# Side-chain replacements in a minibinder against a DUF86 domain-containing protein

The helical site on this bacterial DUF86 domain-containing protein poses a mixed chemical problem. Leucine, valine, alanine and cysteine form a nonpolar surface among arginine, lysine and glutamate side chains, so a binder must cover the nonpolar groups while leaving the charges paired or solvated.

Target sequence: MPIKKQVVQEKLVKIRNMMDRIENMDFTEEEFGEDLDIQDLLVFRLEQATEAAIDIATHIISAKKLPRPENLKGLFEVLGEGKILTGETAEAMIKAVGFRNIAVHEYDDVKFDIKRVYGDYKDDVRDLKRFCAEVVEILEKE

Starting binder, 63 residues: MEEEKKILKEILYELEDAQFDLAFSYVAFMMVSSEGSEEITKIFSEMSKALSELIKKVKEMLQ

Folding the sequences together gives this model.
């Protein structure tokens, strides 16, 4: 089954839009710690980008008839083991799913996780950019 | 040598941003052209490969 390029392209654009919006946010560590709206917006944009990445991974696994995992982290494990993604990118995306799962289940108890979000989000954006670049290379070869 | 590594890290981030922008330029091209040009795809593939090799080299210099 071939990959439906338009489906993947639409999800890639969504990831780019979310990352662009994150990079255009302007705040200090103090402002982030004190402003719940900034916290909510950053978490939301990271979650939306990760959701789009999950959708891409799900589509690729289905299109290539790869083994269906039991959980969302498994999506990126399968893609890394199949060398469809680099090991570095697969590991980064597994981490992103872990964050998304925490955000979905523990949103109201976000204060402890929010310090971690501030410390990690720039690296998370770079990881998502690398994921997008690797996905585009997959589309180029199709 | 500490200053050299700081500069190399800045270069790495710029190269990674360039890699992302190159990828999305190709996505934009694919969305405008329903079939895409084989020649454009070859050029993208060559540029993407060269950029990936350069990024790898810079990462090695940081280690």
């Amino acid at each position: 089954m071939p990959i439906k390029k338009q489906v993947v392209q639409e999800k890639l654009v969504k990831i780019r839009n979310m990352m662009d919006r994150i990079e255009n946010m302007d705040f200090t560590e103090e402002e982030f710690g004190e402003d719940l709206d900034i916290q909510d917006l950053l978490v939301f944009r990271l979650e939306q980008a990760t959701e789009a990445a999950i959708d891409i991974a799900t589509h690729i696994i289905s299109a290539k008839k790869l083994p269906r995992p039991e959980n969302l982290k498994g999506l990126f494990e399968v893609l890394g083991e199949g060398k469809i993604l680099t090991g570095e990118t697969a590991e980064a995306m597994i981490k992103a799913v872990g964050f998304r799962n925490i955000a979905v289940h523990e949103y109201d108890d976000v204060k402890f996780d929010i310090k971690r979000v501030y410390g990690d989000y720039k690296d998370d954006v770079r990881d998502l950019k690398r994921f997008c670049a690797e996905v585009v290379e997959i589309l180029e070869k199709e | 040598m500490e200053e050299e590594k700081k500069i190399l890290k800045e270069i790495l981030y710029e190269l990674e941003d360039a890699q992302f922008d190159l990828a999305f330029s190709y996505v934009a091209f694919m969305m405008v052209s329903s079939e895409g040009s084989e020649e454009i795809t070859k050029i993208f593939s060559e540029m993407s490969k060269a950029l990936s090799e350069l990024i790898k080299k810079v990462k090695e210099m940081l280690q």

All structures and binding outcomes here are predictions, with no experimental measurements behind them. Each mutant is made from, and compared with, the best design so far, called the working design. Replacements are always in the binder.

## Tyr13Trp/Glu16Asp/Gln19Leu/Phe20Asp

On the binder's first helix, Tyr13 rests against target Arg126, which Glu16 grazes. Gln19 meets target Ala133, and Phe20 lies against target Arg16, Lys129 and Cys132. With these replacements applied, predicted binding is greatly reduced. No reliable pose emerges. Exchanging the Phe20 ring for a small carboxylate is a plausible cause, though it is not tested alone.

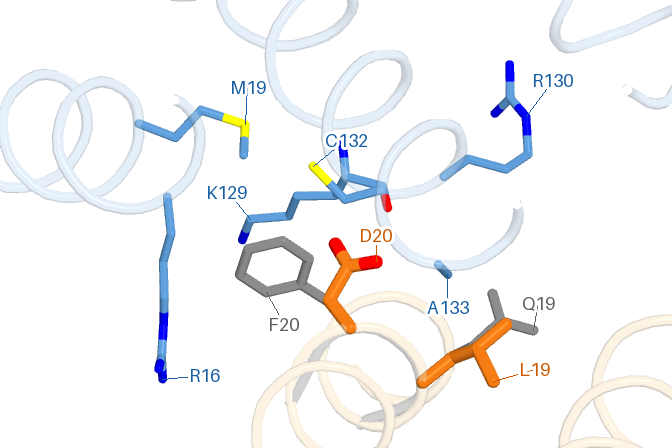
Phe20Asp and Gln19Leu overlaid on the earlier pose near target Arg16, Cys132 and Ala133, with old side chains gray, new ones orange and target residues blue. Only one of the repeated predictions is pictured each time, with dashes for its possible hydrogen bonds; the discussion ignores those that don't recur across predictions.

## Val27Glu

The binder is changed at Val27, which contacts target Gln9 and Val136. What follows for modelled binding is severe impairment. The mutant cannot be placed with confidence, probably because a carboxylate beside target Val136 would shed water without gaining a countercharge.

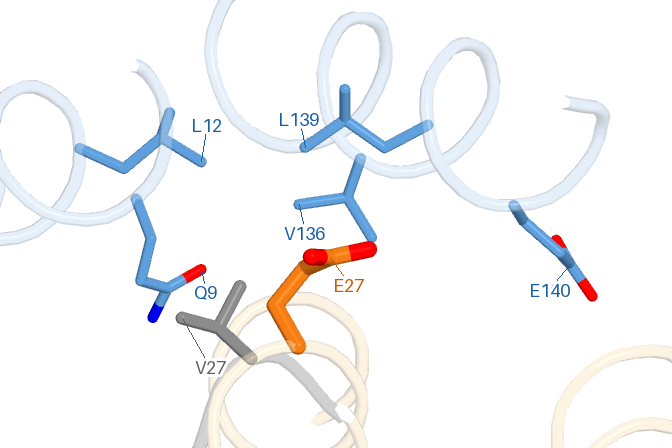
Val27Glu near target Gln9, Val136 and Glu140.

## Phe24Tyr

Binder Phe24 covers target Leu12, Val13, Arg16 and Cys132. Phe24Tyr is expected to weaken binding. Tyrosine keeps only Val13 and Arg16 of these partners, and binder Met30 loses its packing against target Gln9. The added hydroxyl seems ill suited to this largely nonpolar patch.

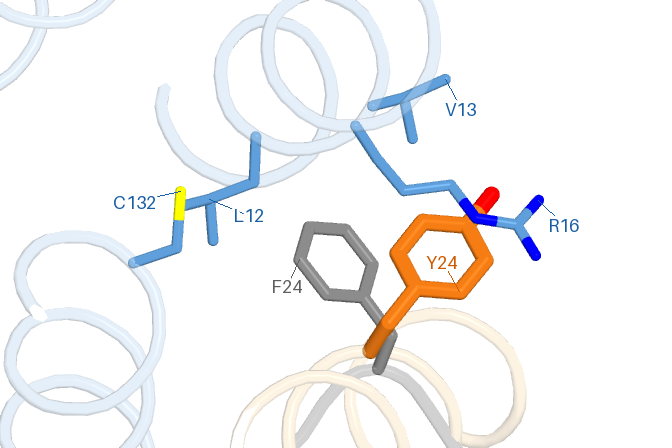
Phe24Tyr with target Leu12, Val13, Arg16 and Cys132.

## Phe24Leu

The same ring, over the same patch, gives way to leucine. The change is predicted to help binding, and the mutant becomes the working design. Leu24 touches just target Leu12 and Arg16, so added contacts do not explain the gain. A smaller aliphatic group may simply fit more easily.

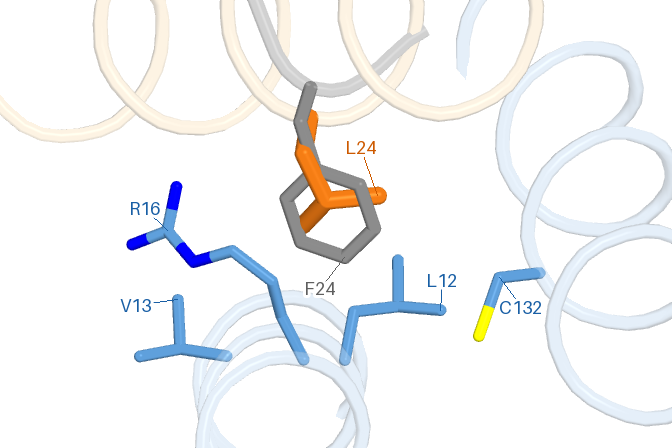
Phe24Leu with target Leu12, Val13, Arg16 and Cys132.

## Asp17Ser/Phe20Ile/Met30His/Ser48Pro

Binder Asp17 forms a salt bridge with target Lys129, which Phe20 also touches. Met30 and Ser48 brush target Gln9 and Glu137, respectively. Versus the working design, this mutant is predicted to be much the weaker binder. Its pose is unresolved. The removed charge, the missing ring and a proline within the second helix could each contribute.

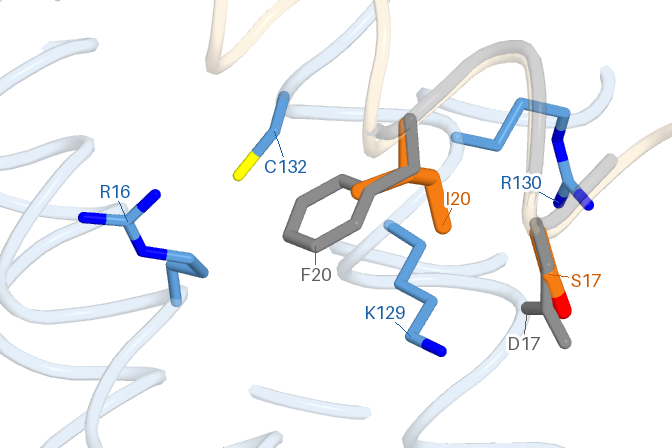
Phe20Ile and Asp17Ser overlaid on the earlier pose near target Arg16, Lys129 and Cys132.

## Tyr13Trp/Glu16Gln/Ser48Thr/Lys59Ile

In the working design, Tyr13 lies against target Arg126 and Glu16 forms a salt bridge with it. Ser48 grazes target Glu137, and Lys59 pairs with target Glu88. The replacements sharply weaken computed binding.

Trp13 retains the packing, but Gln16 only skims target Arg126, Thr48 skims target Glu140, and Ile59 has no lasting partner. Binder Tyr26, Val27 and Phe44 also lose their packing against target Val136. Removing the salt bridges may let the whole binder shift.

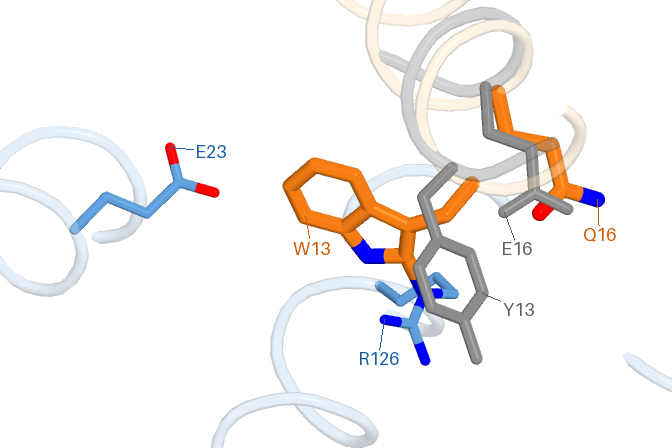
Tyr13Trp and Glu16Gln with target Glu23 and Arg126.

## Glu10Arg/Gln19Leu/Leu24Met/Ala28Asp

Binder Glu10 and Ala28 have no persistent target contacts, while Gln19 meets target Ala133 and Leu24 meets target Leu12 and Arg16. With these replacements applied, predicted binding is enhanced, and all four are carried forward.

Asp28 gains a salt bridge with target Arg16, and Met24 adds target Val13 to the leucine's contacts. Leu19 stays on target Ala133, and Arg10 remains unengaged. The new charge pair and wider nonpolar coverage plausibly outweigh the costs in the second helix: Phe44 loses packing against target Val136 and Glu140, Ser45 loses a hydrogen bond to that glutamate, and Lys59 nears the like charge of target Arg130.

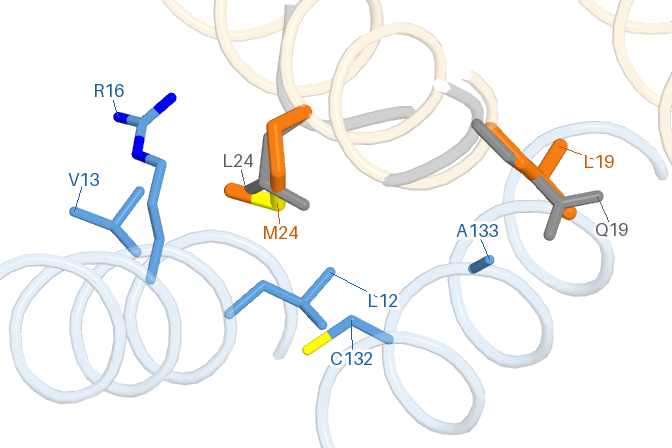
Leu24Met and Gln19Leu with target Leu12, Val13, Arg16 and Ala133.

## Glu16Arg/Met24Ile/Val27Gln/Met31Gln

The binder is changed at Glu16, which pairs with target Arg126, and at Met24, Val27 and Met31, which together cover target Gln9, Leu12, Val13 and Arg16. What follows is a large predicted impairment, with no dependable pose. Likely liabilities are a positive charge facing target Arg126 and polar amides in place of nonpolar packing groups.

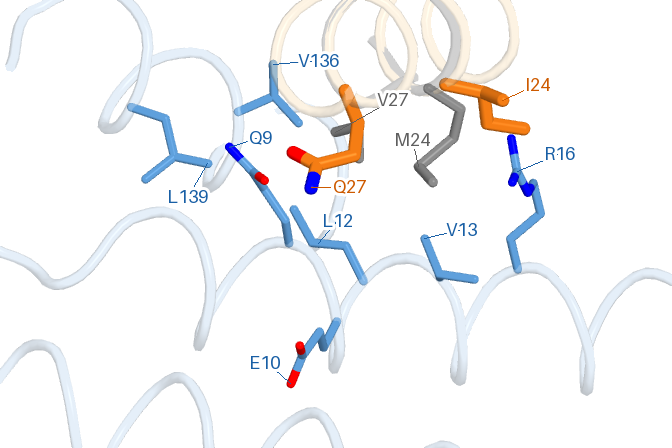
Met24Ile and Val27Gln overlaid on the earlier pose near target Gln9, Leu12, Val13 and Val136.

## Phe20Glu/Tyr26Lys/Ser48Arg/Lys59His

Binder Phe20 sits against target Arg16, Lys129 and Cys132, and Tyr26 against target Val136 and Glu140. Ser48 lightly touches target Glu137 and Glu140, while Lys59 pairs with target Glu88. The set is expected to weaken binding greatly. No clear pose remains, suggesting that glutamate cannot stand in for the ring even near basic residues, although the other replacements may share the blame.

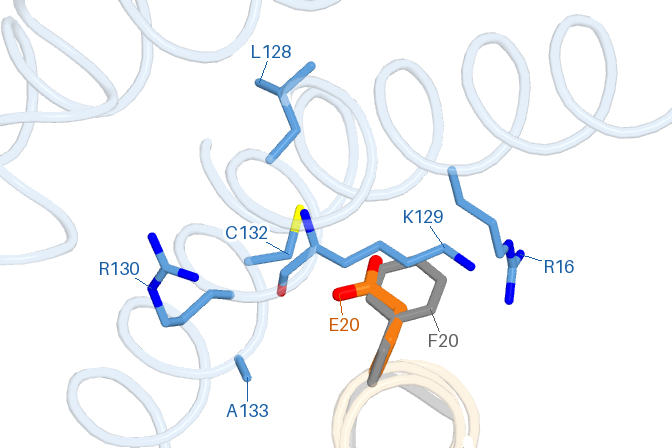
Phe20Glu overlaid on the earlier pose near target Arg16, Lys129 and Cys132.

## Glu16Arg/Phe20Val/Tyr26Val/Phe44Met

This mutant reverses the charge facing target Arg126 and removes three binder rings: Phe20 by target Cys132, Tyr26 on target Val136 and Glu140, and Phe44, which just reaches that glutamate. The change badly hurts modelled binding. Placement is uncertain, but the valines may be too short to fill the vacated space, and repulsion from target Arg126 could add to the loss.

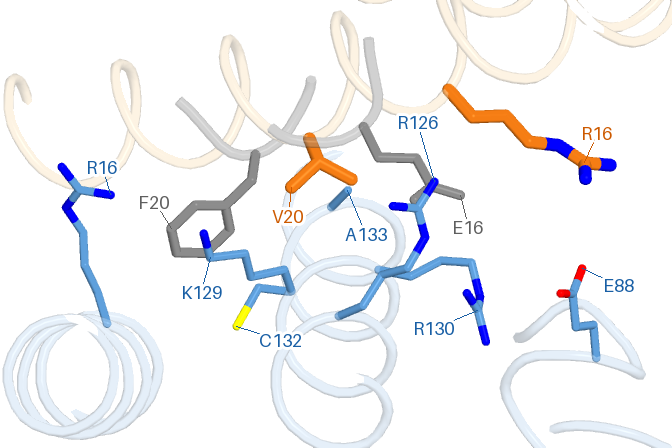
Phe20Val and Glu16Arg with target Arg16, Arg126, Lys129 and Cys132.

## Tyr13Phe/Ala23Tyr/Met24His/Lys59Arg

Binder Ala23 fits against target Ala133 and Val136, and Met24 against target Leu12, Val13 and Arg16. Tyr13 and Lys59 engage target Arg126 and Glu88, respectively. Versus the working design, the mutant is predicted to bind far more weakly. It has no convincing pose. Crowding by Tyr23 and the polarity of His24 are likelier causes than the two conservative replacements.

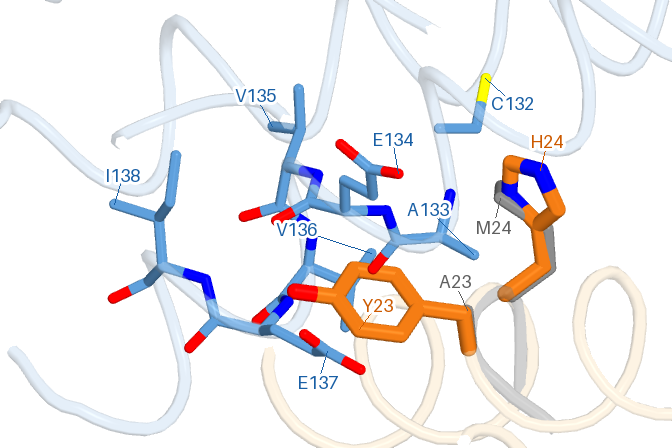
Met24His and Ala23Tyr overlaid on the earlier pose near target Cys132, Ala133 and Val136.

## Asp28Asn

Binder Asp28, the salt-bridge partner of target Arg16, becomes a neutral amide of similar size. Asp28Asn weakens predicted binding. Asparagine makes only glancing contact with the arginine. Because this replacement comes alone, it supports the inference that the negative charge itself is useful.

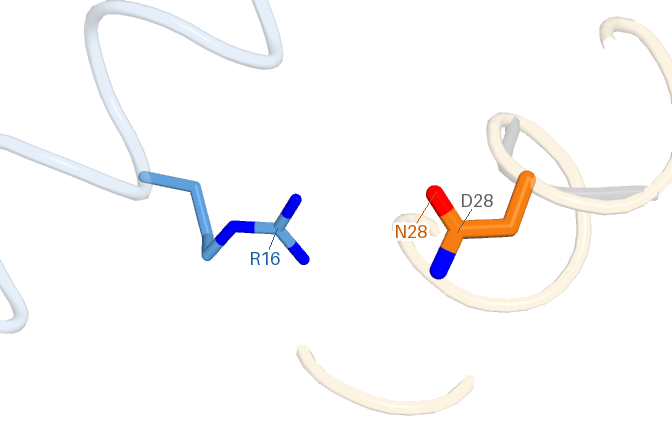
Asp28Asn beside target Arg16.

## Met30Gln/Ile40Val/Ser45Arg/Lys56Glu

Binder Met30 rests on target Gln9. In the second helix, Ser45 grazes target Glu140, while Ile40 and Lys56 lack stable target contacts. With these replacements applied, computed binding is enhanced, and the mutant becomes the working design.

Arg45 lies along target Glu140 and forms a salt bridge with it. Binder Tyr26 gains a hydrogen bond to the same glutamate while leaving target Val136, and Phe44 now packs against target Val136 and Glu137. Gln30 only brushes target Gln9 and Glu140, and Val40 and Glu56 stay unengaged. Arg45 is the most plausible contributor, but its effect is not isolated.

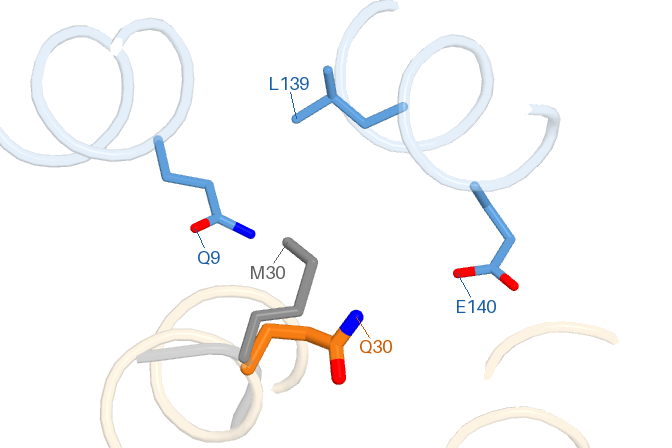
Met30Gln with target Gln9, Leu139 and Glu140.

## Met24Thr/Val27Ser/Gln30Arg/Arg45Tyr

The binder is changed at Met24 and Val27, which cover the surface around target Leu12 and Val136, at the lightly engaged Gln30, and at Arg45, the partner of target Glu140. What follows for predicted binding is severe impairment. No trustworthy pose is found. Small hydroxyl-bearing residues probably cover the nonpolar surface poorly, and tyrosine cannot supply the salt bridge.

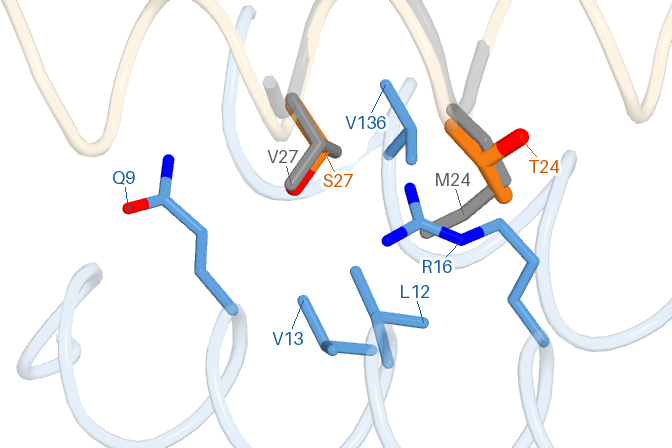
Met24Thr and Val27Ser with target Gln9, Leu12, Val13 and Val136.

## Glu16Lys/Asp17Tyr/Phe20Leu/Lys59Glu

Binder Glu16 now skims target Arg126 and Arg130, while Asp17 and Lys59 pair with target Lys129 and Glu88. Phe20 contacts target Arg16, Met19, Lys129 and Cys132. These replacements are expected to weaken binding greatly. The complex is poorly defined. Both charge reversals would bring like charges together, so the loss cannot be assigned to Phe20Leu alone.

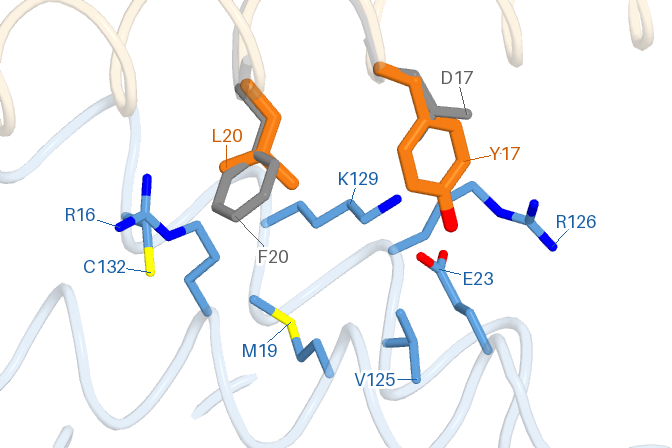
Phe20Leu and Asp17Tyr overlaid on the earlier pose near target Met19, Lys129 and Cys132.

## Asp17Trp/Ala23Tyr/Asp28Glu/Gln30His

Binder Asp17 and Asp28 pair with target Lys129 and Arg16. Ala23 faces target Ala133 and Val136, and Gln30 brushes target Gln9 and Glu140. The change severely hurts predicted binding and leaves no reliable pose. Tyrosine may again be too bulky at position 23, and tryptophan removes a pairing charge.

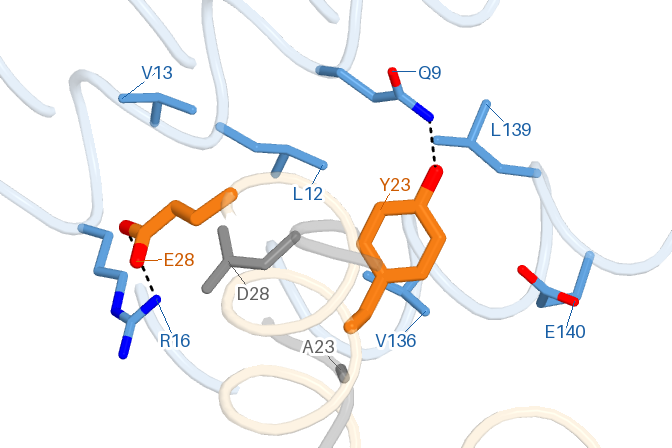
Ala23Tyr and Asp28Glu with target Leu12, Arg16 and Val136.

## The resulting design and what the predictions favor

The best design carries Glu10Arg/Gln19Leu/Phe24Met/Ala28Asp/Met30Gln/Ile40Val/Ser45Arg/Lys56Glu. It is predicted to bind far better than the starting binder, and its interface is modelled with confidence.

Final sequence: MEEEKKILKRILYELEDALFDLAMSYVDFQMVSSEGSEEVTKIFREMSKALSELIEKVKEMLQ

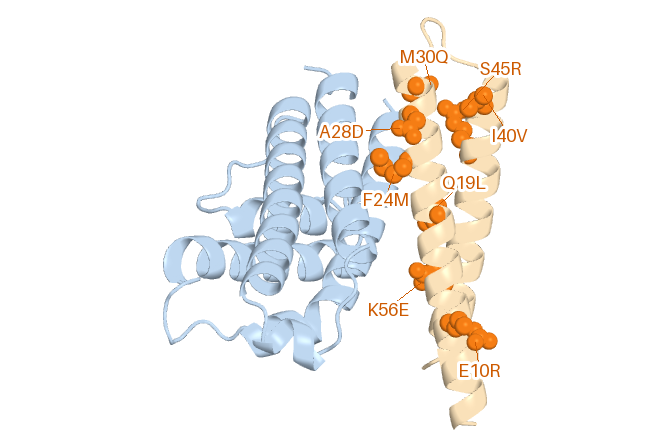
The final complex, with the target pale blue, the binder pale orange and side chains that differ from the start as orange spheres.

The predictions favor a nonpolar stripe on the binder's first helix: phenylalanine at 20, a small alanine at 23, leucine or methionine at 24 and valine at 27, flanked by Leu19 and Met31. Single replacements support the preferences at 24 and 27. Those at 20 and 23 are less certain, since every mutant altering them fares badly but also carries other replacements.

Around this stripe, the predictions favor complementary charges. Binder Asp17 and Asp28 meet target Lys129 and Arg16, while binder Arg45 and Lys59 meet target Glu140 and Glu88; of these, only Asp28 is tested alone. Binder Tyr13, Tyr26 and Phe44 add aromatic packing, and Ser48 hydrogen-bonds to target Glu137.

The predictions argue against a carboxylate at binder position 27, tyrosine at 24 and a neutral amide at 28. More tentatively, they disfavor losing the ring at 20, adding bulk at 23, placing a positive charge at 16 or removing the one at 59.